A tryptophan on one of the target's helices marked the binding site, with small hydrophobic side chains beside it and glutamates around the rim. The target was a nitrogen fixation protein from Paludibacterium denitrificans, possibly a single domain of it, and the binder was a helical minibinder of 73 residues. All structures and outcomes here were model predictions, so experiments might show different effects on binding.

Target sequence: MTIRPIEDRAMLIAVCAQNGHSVTPHAGKCCRFVQVELDEQDGRCVRSELLQIPATQRFQLHPDLADHPLRHAAVLIAGSMGDGLALRLKASGIVPVVTTESDPVSAAQAWWRKAVTTLEVCPAVSGHALDGSSGCHH

Starting binder: QREEIYKSFKVYLRLLLRLLEKALKEGNREKVKRLIRNFMRRFPPEAGEDPERYFEILVDRIESFFERYLENQ

Backbone model:
């Protein structure tokens, strides 16, 4: 299975799903991912596909991400990941995300909503933080 | 590690530009200002990063976006 070209305004999000169905921990050991394409402007799921990579290309065994099969993902989501991998992903332009969501598409959409909320609703005054949202920091 | 910081920064900048496009199509000038202000607050230059270089990159990307938006009107 090959990585499909992304639509002009779709964001590619890779979600660790070693069991093929739900978000799994241990991103560095993961060989199976749900690739979610989200419309960047409204967060709609354009498509999702299960992708398997060779065990030799697991992130823990493949420190150089320049030619990694998932190098074009904007975001990598897992139930857990080590600090070393998170730093390598960030350095390669991939946002590392740890989630408690169980559904891969829901996890991708939750990240997108949080990112959008951070950009749209970061109040200059305290009134906008009445619900205790963690999506806005100063 | 400036390239690495800028690479992760680019994902959020990409999202910003898409939201700016949506706000411009809606004619919502307040949302455009808010999006840019909030991005600068949330993703400031990292410790050790040259603020002038950071600002140059940010301004260049936003200017290129506006130029393309105006060309496609």
């Amino acid at each position: 299975m090959t990585i499909r070209p992304i639509e002009d305004r779709a964001m590619l999000i890779a979600v660790c799903a070693q069991n093929g169905h739900s978000v799994t921990p241990h991103a560095g050991k993961c060989c199976r991912f749900v690739q979610v394409e989200l419309d960047e402007q409204d967060g709609r799921c354009v498509r999702s596909e299960l992708l398997q990579i060779p065990a030799t290309q697991r992130f823990q065994l493949h420190p150089d991400l320049a030619d990694h099969p998932l190098r074009h993902a904007a975001v990598l989501i897992a139930g857990s990941m080590g600090d070393g991998l998170a730093l390598r992903l960030k350095a390669s332009g991939i946002v590392p995300v740890v989630t408690t969501e169980s559904d891969p598409v829901s996890a991708a959409q939750a990240w997108w909503r949080k990112a959008v909320t951070t950009l749209e609703v970061c109040p200059a005054v305290s009134g906008h933080a009445l619900d205790g949202s963690s999506g806005c920091h100063h | 590690q400036r390239e690495e910081i800028y690479k992760s920064f680019k994902v959020y900048l990409r999202l910003l530009l898409r939201l700016l496009e949506k706000a411009l199509k809606e004619g919502n000038r307040e949302k455009v200002k808010r999006l840019i202000r909030n991005f600068m607050r949330r993703f400031p230059p990292e410790a050790g990063e040259d603020p002038e270089r950071y600002f140059e990159i940010l301004v260049d990307r936003i200017e290129s976006f506006f130029e393309r938006y105006l060309e496609n009107q």

The binder's first helix lay against that tryptophan, W111, and the target's M11, A74 and V95, while its second helix covered the target's T118, L119 and E120. Each trial mutated the incumbent, the best design up to that point.

## Trial 1: L15K, K22D

L15K and K22D, both in the first helix, made the modelled interaction much weaker. L15 had packed against the target's A115, V116 and L119, and K22 had hydrogen-bonded to the backbone of target Q41. The variant had no reliable pose. A charge in that hydrophobic patch was a plausible cause, though the mutations were not separated.

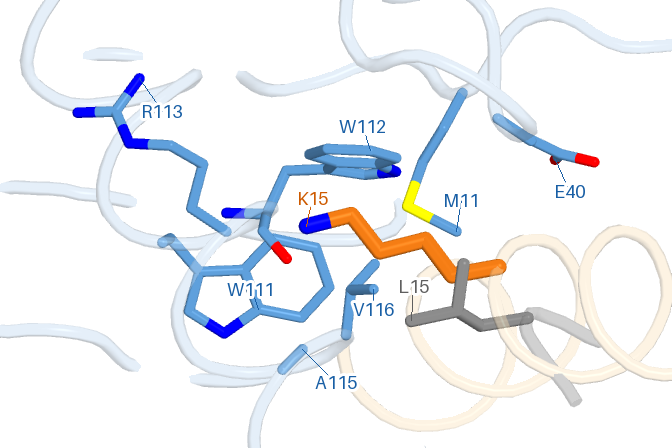
L15K laid onto the earlier pose near target W111, A115 and V116, with the old side chain gray, the new one orange and target residues blue. Only one of the repeated predictions is pictured each time, with dashes for its possible hydrogen bonds; the text goes by what most predictions agree on, which may be fewer bonds.

## Trial 2: R18N, L35V

With R18N in the first helix and L35V in the second, the modelled interaction grew stronger, and this variant became the incumbent. R18 had reached the target's D8, R9 and Q41 and formed a salt bridge with E40; N18 made just a hydrogen bond to E40. V35 kept leucine's contact with target L119 but left E120.

Elsewhere, binder L15 traded A115, V116 and L119 for target M11, while binder L19 reached E120 and F43 reached L119. The shorter side chains may have let the helices settle differently, but neither mutation could be credited alone.

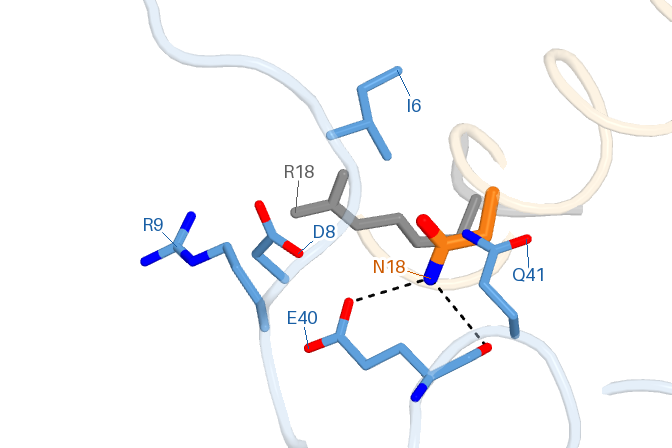
R18N beside target D8, R9, E40 and Q41.

## Trial 3: N18Y, K22Y

Placing tyrosines in the first helix, N18Y and K22Y, weakened the modelled interaction greatly. N18 had hydrogen-bonded to target E40, and K22 by now only grazed E120. No dependable pose emerged, so crowding of this polar rim by the rings remained a guess.

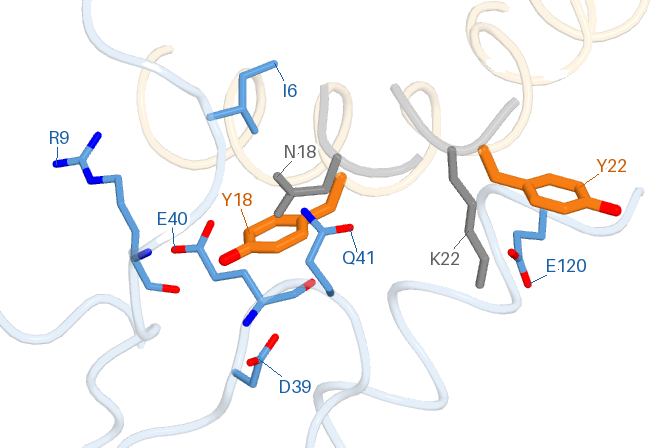
N18Y and K22Y laid onto the earlier pose near target E40, Q41 and E120.

## Trial 4: K7F

K7F, early in the first helix, left the modelled interaction far weaker. Lysine had rested on target S92, whereas phenylalanine merely brushed K90, A91 and G93, and binder F43 lost L119. The ring apparently found no pocket on this edge.

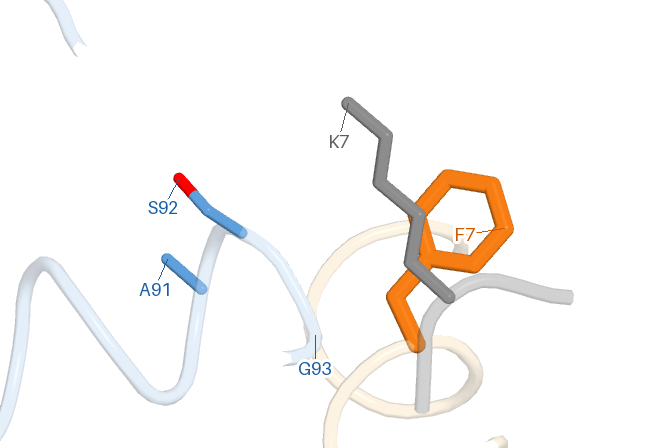
K7F next to target A91, S92 and G93.

## Trial 5: N38Y

The modelled interaction weakened sharply with N38Y in the second helix. Asparagine had packed on target L119 and hydrogen-bonded to its backbone. Tyrosine lay instead against P123, A124 and L130, and the pose shifted. Binder L15 regained L119, but F39 lost it, L19 lost V116 and K10 lost G93. A compact amide seemed to suit the target's exposed backbone better than a ring.

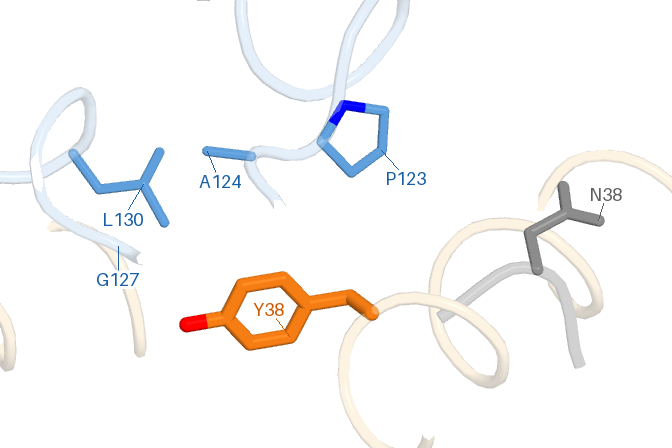
N38Y near target P123, A124 and L130, with the old binder laid onto the new pose.

## Trial 6: V11P, E46D

Combining V11P in the first helix with E46D in a loop gave a much weaker modelled interaction. V11 had touched the target's M11, A74, V95 and W111; proline kept only A74 and V95. The shorter D46 lost glutamate's salt bridge to target K90. Gains elsewhere, including a hydrogen bond from binder Y12 to W111, did not compensate. Proline's tendency to distort helices or the lost charge pair could have been responsible.

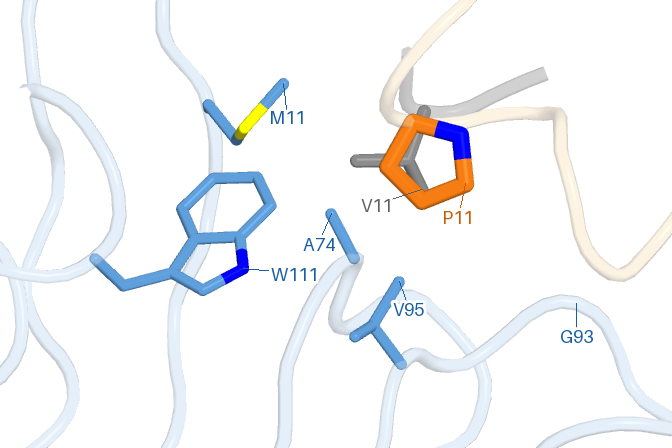
V11P among target M11, A74, V95 and W111.

## Trial 7: E21D

Shortening a first-helix acid by E21D weakened the modelled interaction by a wide margin. E21 had only skimmed target Q41, D21 had no lasting contact, and binder L15 gained A115. These small changes did not explain the result, although aspartate generally favors helices less than glutamate does.

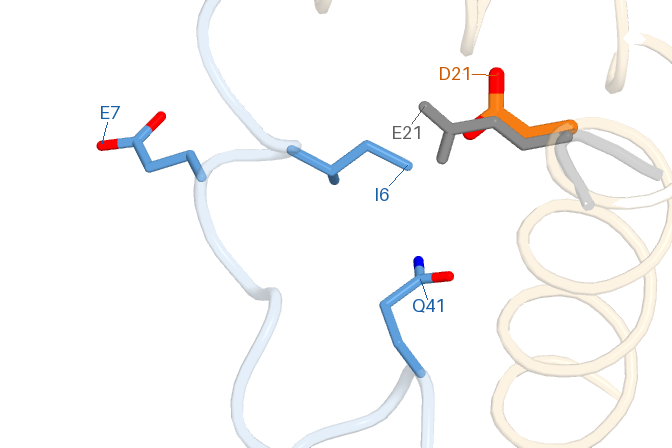
E21D near target I6, E7 and Q41.

## Trial 8: R14Y

After R14Y in the first helix, the modelled interaction was far weaker. Arginine had formed a salt bridge with target E40. Tyrosine packed on R4 and E40 and hydrogen-bonded to E40 and the backbone of D8, but the pose moved and binder F43 left L119. Neutral contacts appeared to be a poor substitute for the charge pair.

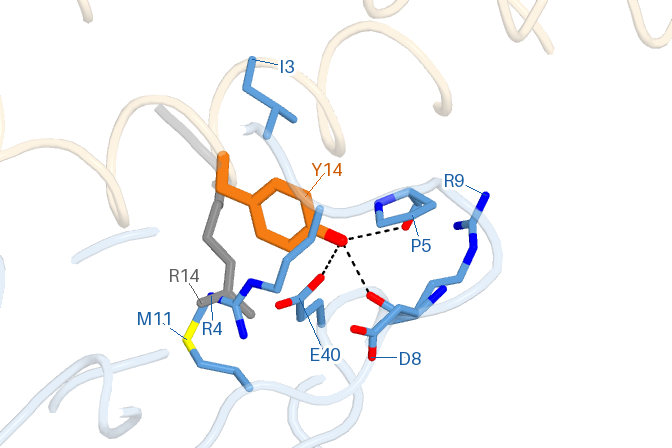
R14Y with target R4, D8 and E40.

## Trial 9: L15F, R68Q

L15F in the first helix and R68Q in the third cost the modelled interaction much of its strength. L15 had sat against the target's M11 and W111, while R68 had no regular target contact. The variant could not be placed with confidence. An oversized ring at position 15 was the more direct suspect, though it was not tested alone.

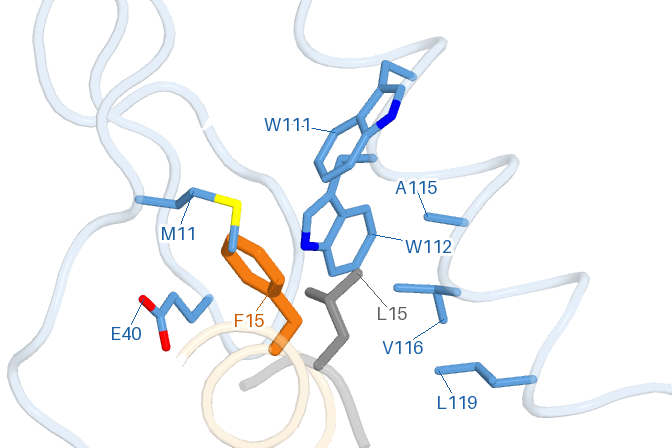
L15F laid onto the earlier pose near target M11, W111 and A115.

## Trial 10: L16F, N18G

The first-helix pair L16F and N18G produced a markedly weaker modelled interaction. F16, like leucine, scarcely met target L119. G18 replaced the hydrogen bond to E40 with a backbone one to Q41. Binder E21 gained a salt bridge to target R4 and a hydrogen bond to Q41, while F43 lost L119. Glycine may have loosened the helix as well as removing the amide.

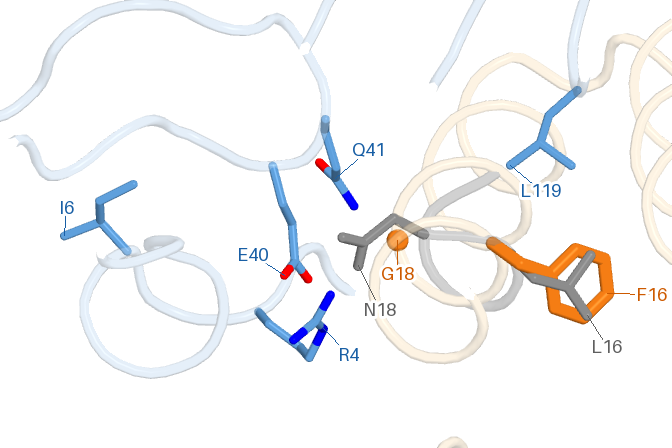
N18G and L16F with target E40, Q41 and L119.

## Trial 11: L16I

L16I on its own made the modelled interaction much weaker. Isoleucine packed on target L119, which leucine had hardly reached, and binder L15 joined it there, but K7 lost target S92. The contacts gave no clear explanation, and extra packing on L119 was evidently not sufficient.

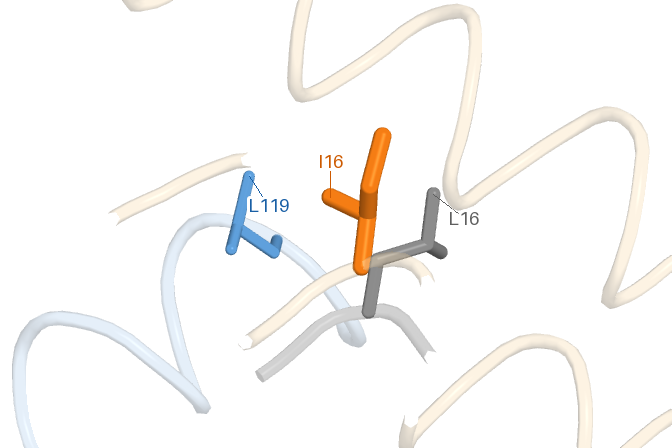
L16I beside target L119.

## Trial 12: V11P, Y12I

A large drop in the strength of the modelled interaction followed V11P and Y12I. Proline again lost the target's M11 and W111, and I12 kept W111 but lacked tyrosine's contact with V95. The pose shifted, bringing binder N18 and K22 onto target Q41 and taking K7 off S92. Both mutations thinned the first helix's hydrophobic packing, a likely source of the loss.

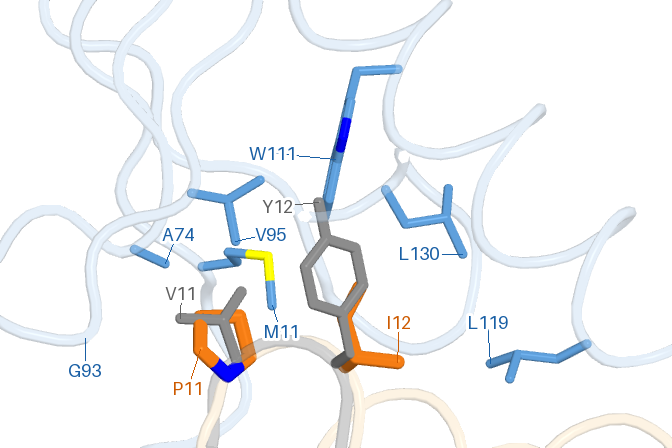
V11P and Y12I near target M11, A74, V95 and W111.

## Trial 13: F65M, R68E

In the third helix, F65M and R68E weakened the modelled interaction substantially. Neither position held a steady target contact before or after. Even so, binder R42 lost T118 and F43 lost L119, while L15 gained A115 and E21 paired with target R9. The effect was presumably indirect, perhaps through the binder's own fold.

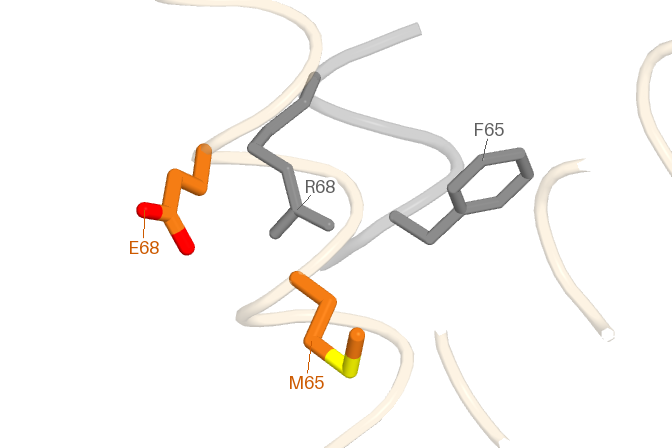
R68E and F65M, with the old binder laid onto the new pose and no target residue close enough to draw.

## Trial 14: K7L, R34L

The modelled interaction came out far weaker with K7L in the first helix and R34L in the second. L7 still touched target S92 and L34 still touched C122, but arginine's hydrogen bond to the E120 backbone disappeared, since a leucine side chain cannot donate one. Binder F43 also lost L119, and L15 gained A115. The missing bond may have mattered, though two positive charges were removed together.

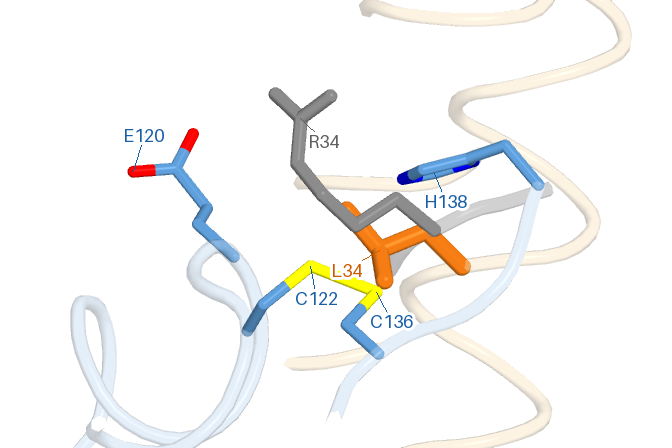
R34L near target E120 and C122.

## Trial 15: N38H

N38H in the second helix brought a steep weakening of the modelled interaction. Asparagine's hydrogen bond to the target's L119 backbone gave way to a complex with no trustworthy pose. Histidine can donate hydrogen bonds too, so this result, together with N38Y, suggested that size and geometry mattered here.

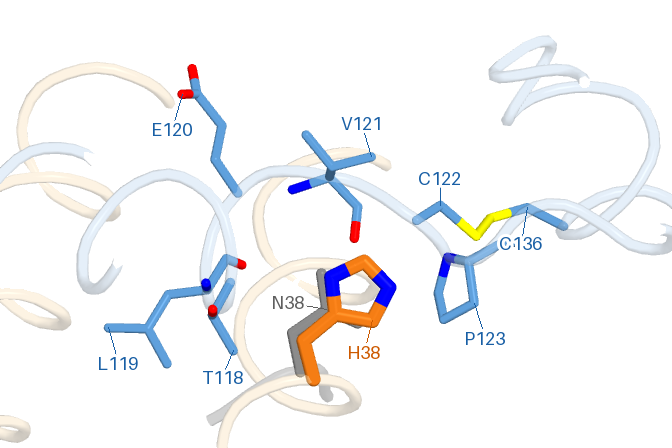
N38H beside target T118, L119 and V121.

## Trial 16: V35A, F39M

V35A and F39M, a turn apart in the second helix, left a much weaker modelled interaction. Both original residues had packed on target L119. M39 still did, but A35 barely reached it and binder F43 lost it. The hydrophobic cover over L119 had probably become too thin.

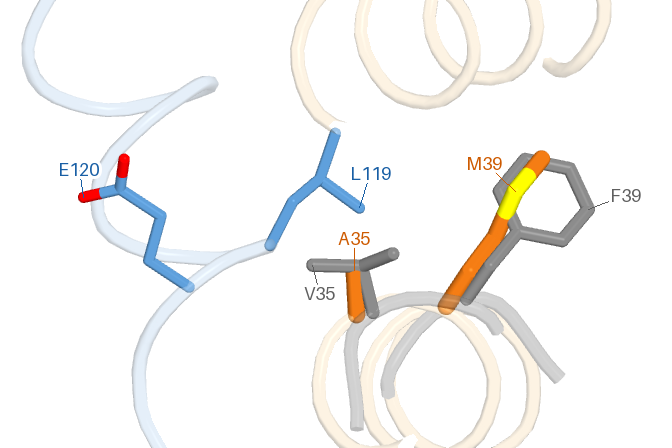
F39M and V35A around target L119 and E120.

## Trial 17: K22E

Reversing a first-helix charge with K22E greatly weakened the modelled interaction. Lysine had lightly touched target E120; glutamate put a like charge close to it, and the pose shifted. Repulsion was the natural inference, and it might also have contributed with K22D.

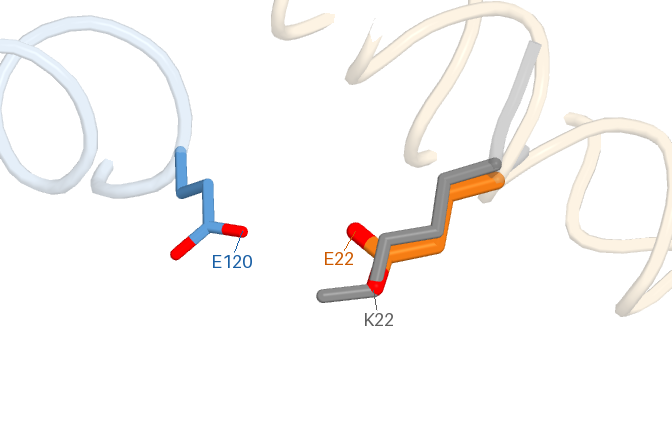
K22E near target E120.

## Trial 18: R42H

R42H, late in the second helix, strengthened the modelled interaction and was kept. Both arginine and histidine packed on target T118, so the contacts did not account for the gain. A compact ring may have rested there more readily than a long, flexible, charged chain.

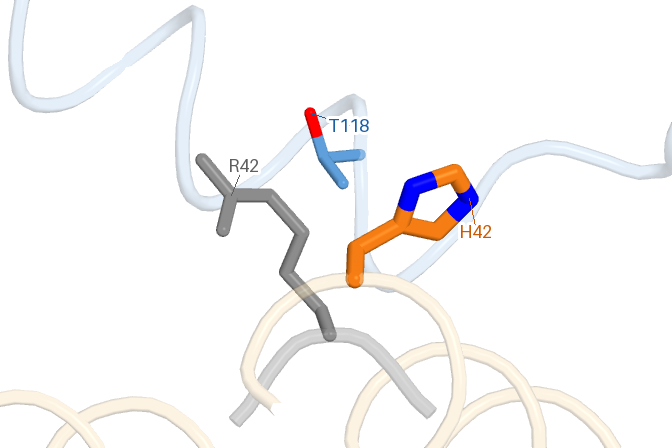
R42H against target T118.

## The best design

The best design carried R18N, L35V and R42H. Its predicted interface was confident, and its modelled interaction was far stronger than that of the starting binder.

Final binder: QREEIYKSFKVYLRLLLNLLEKALKEGNREKVKRVIRNFMRHFPPEAGEDPERYFEILVDRIESFFERYLENQ

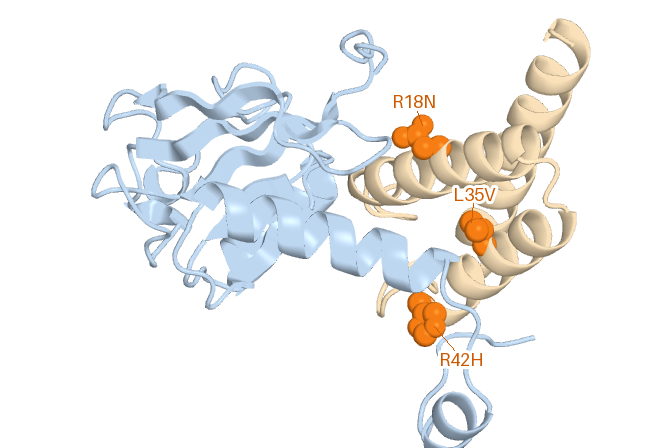
The final complex, with the target pale blue, the binder pale orange and the side chains that differ from the start as orange spheres.

## What the predictions favored

The predictions favored two hydrophobic clusters. Binder V11, Y12 and L15 covered the target's strand residues M11 and V95 and the nearby A74 and W111. Binder L19, V35, F39 and F43 surrounded target L119, with histidine preferred to arginine at position 42, against T118. The F43 contact was missing from many weaker variants.

Around these clusters, the favored side chains matched the target's polar groups. Binder R14 and N18 met target E40, K31 paired with E120, R34 bonded to the E120 backbone, and E46 paired with K90. Position 38 favored asparagine, which in the final model hydrogen-bonded to the backbone of target T118, L119 and V121.

Single mutations argued against aromatic rings at binder positions 7, 14 and 38 and an acid at 22, and even the conservative L16I and E21D fared badly. Paired mutations cautioned, less directly, against proline at 11, charge or extra bulk at 15, glycine or tyrosine at 18, thinner cover over target L119, and changes to the third helix. Overall, the predictions favored keeping both clusters and their polar partners intact over adding contacts at the rim.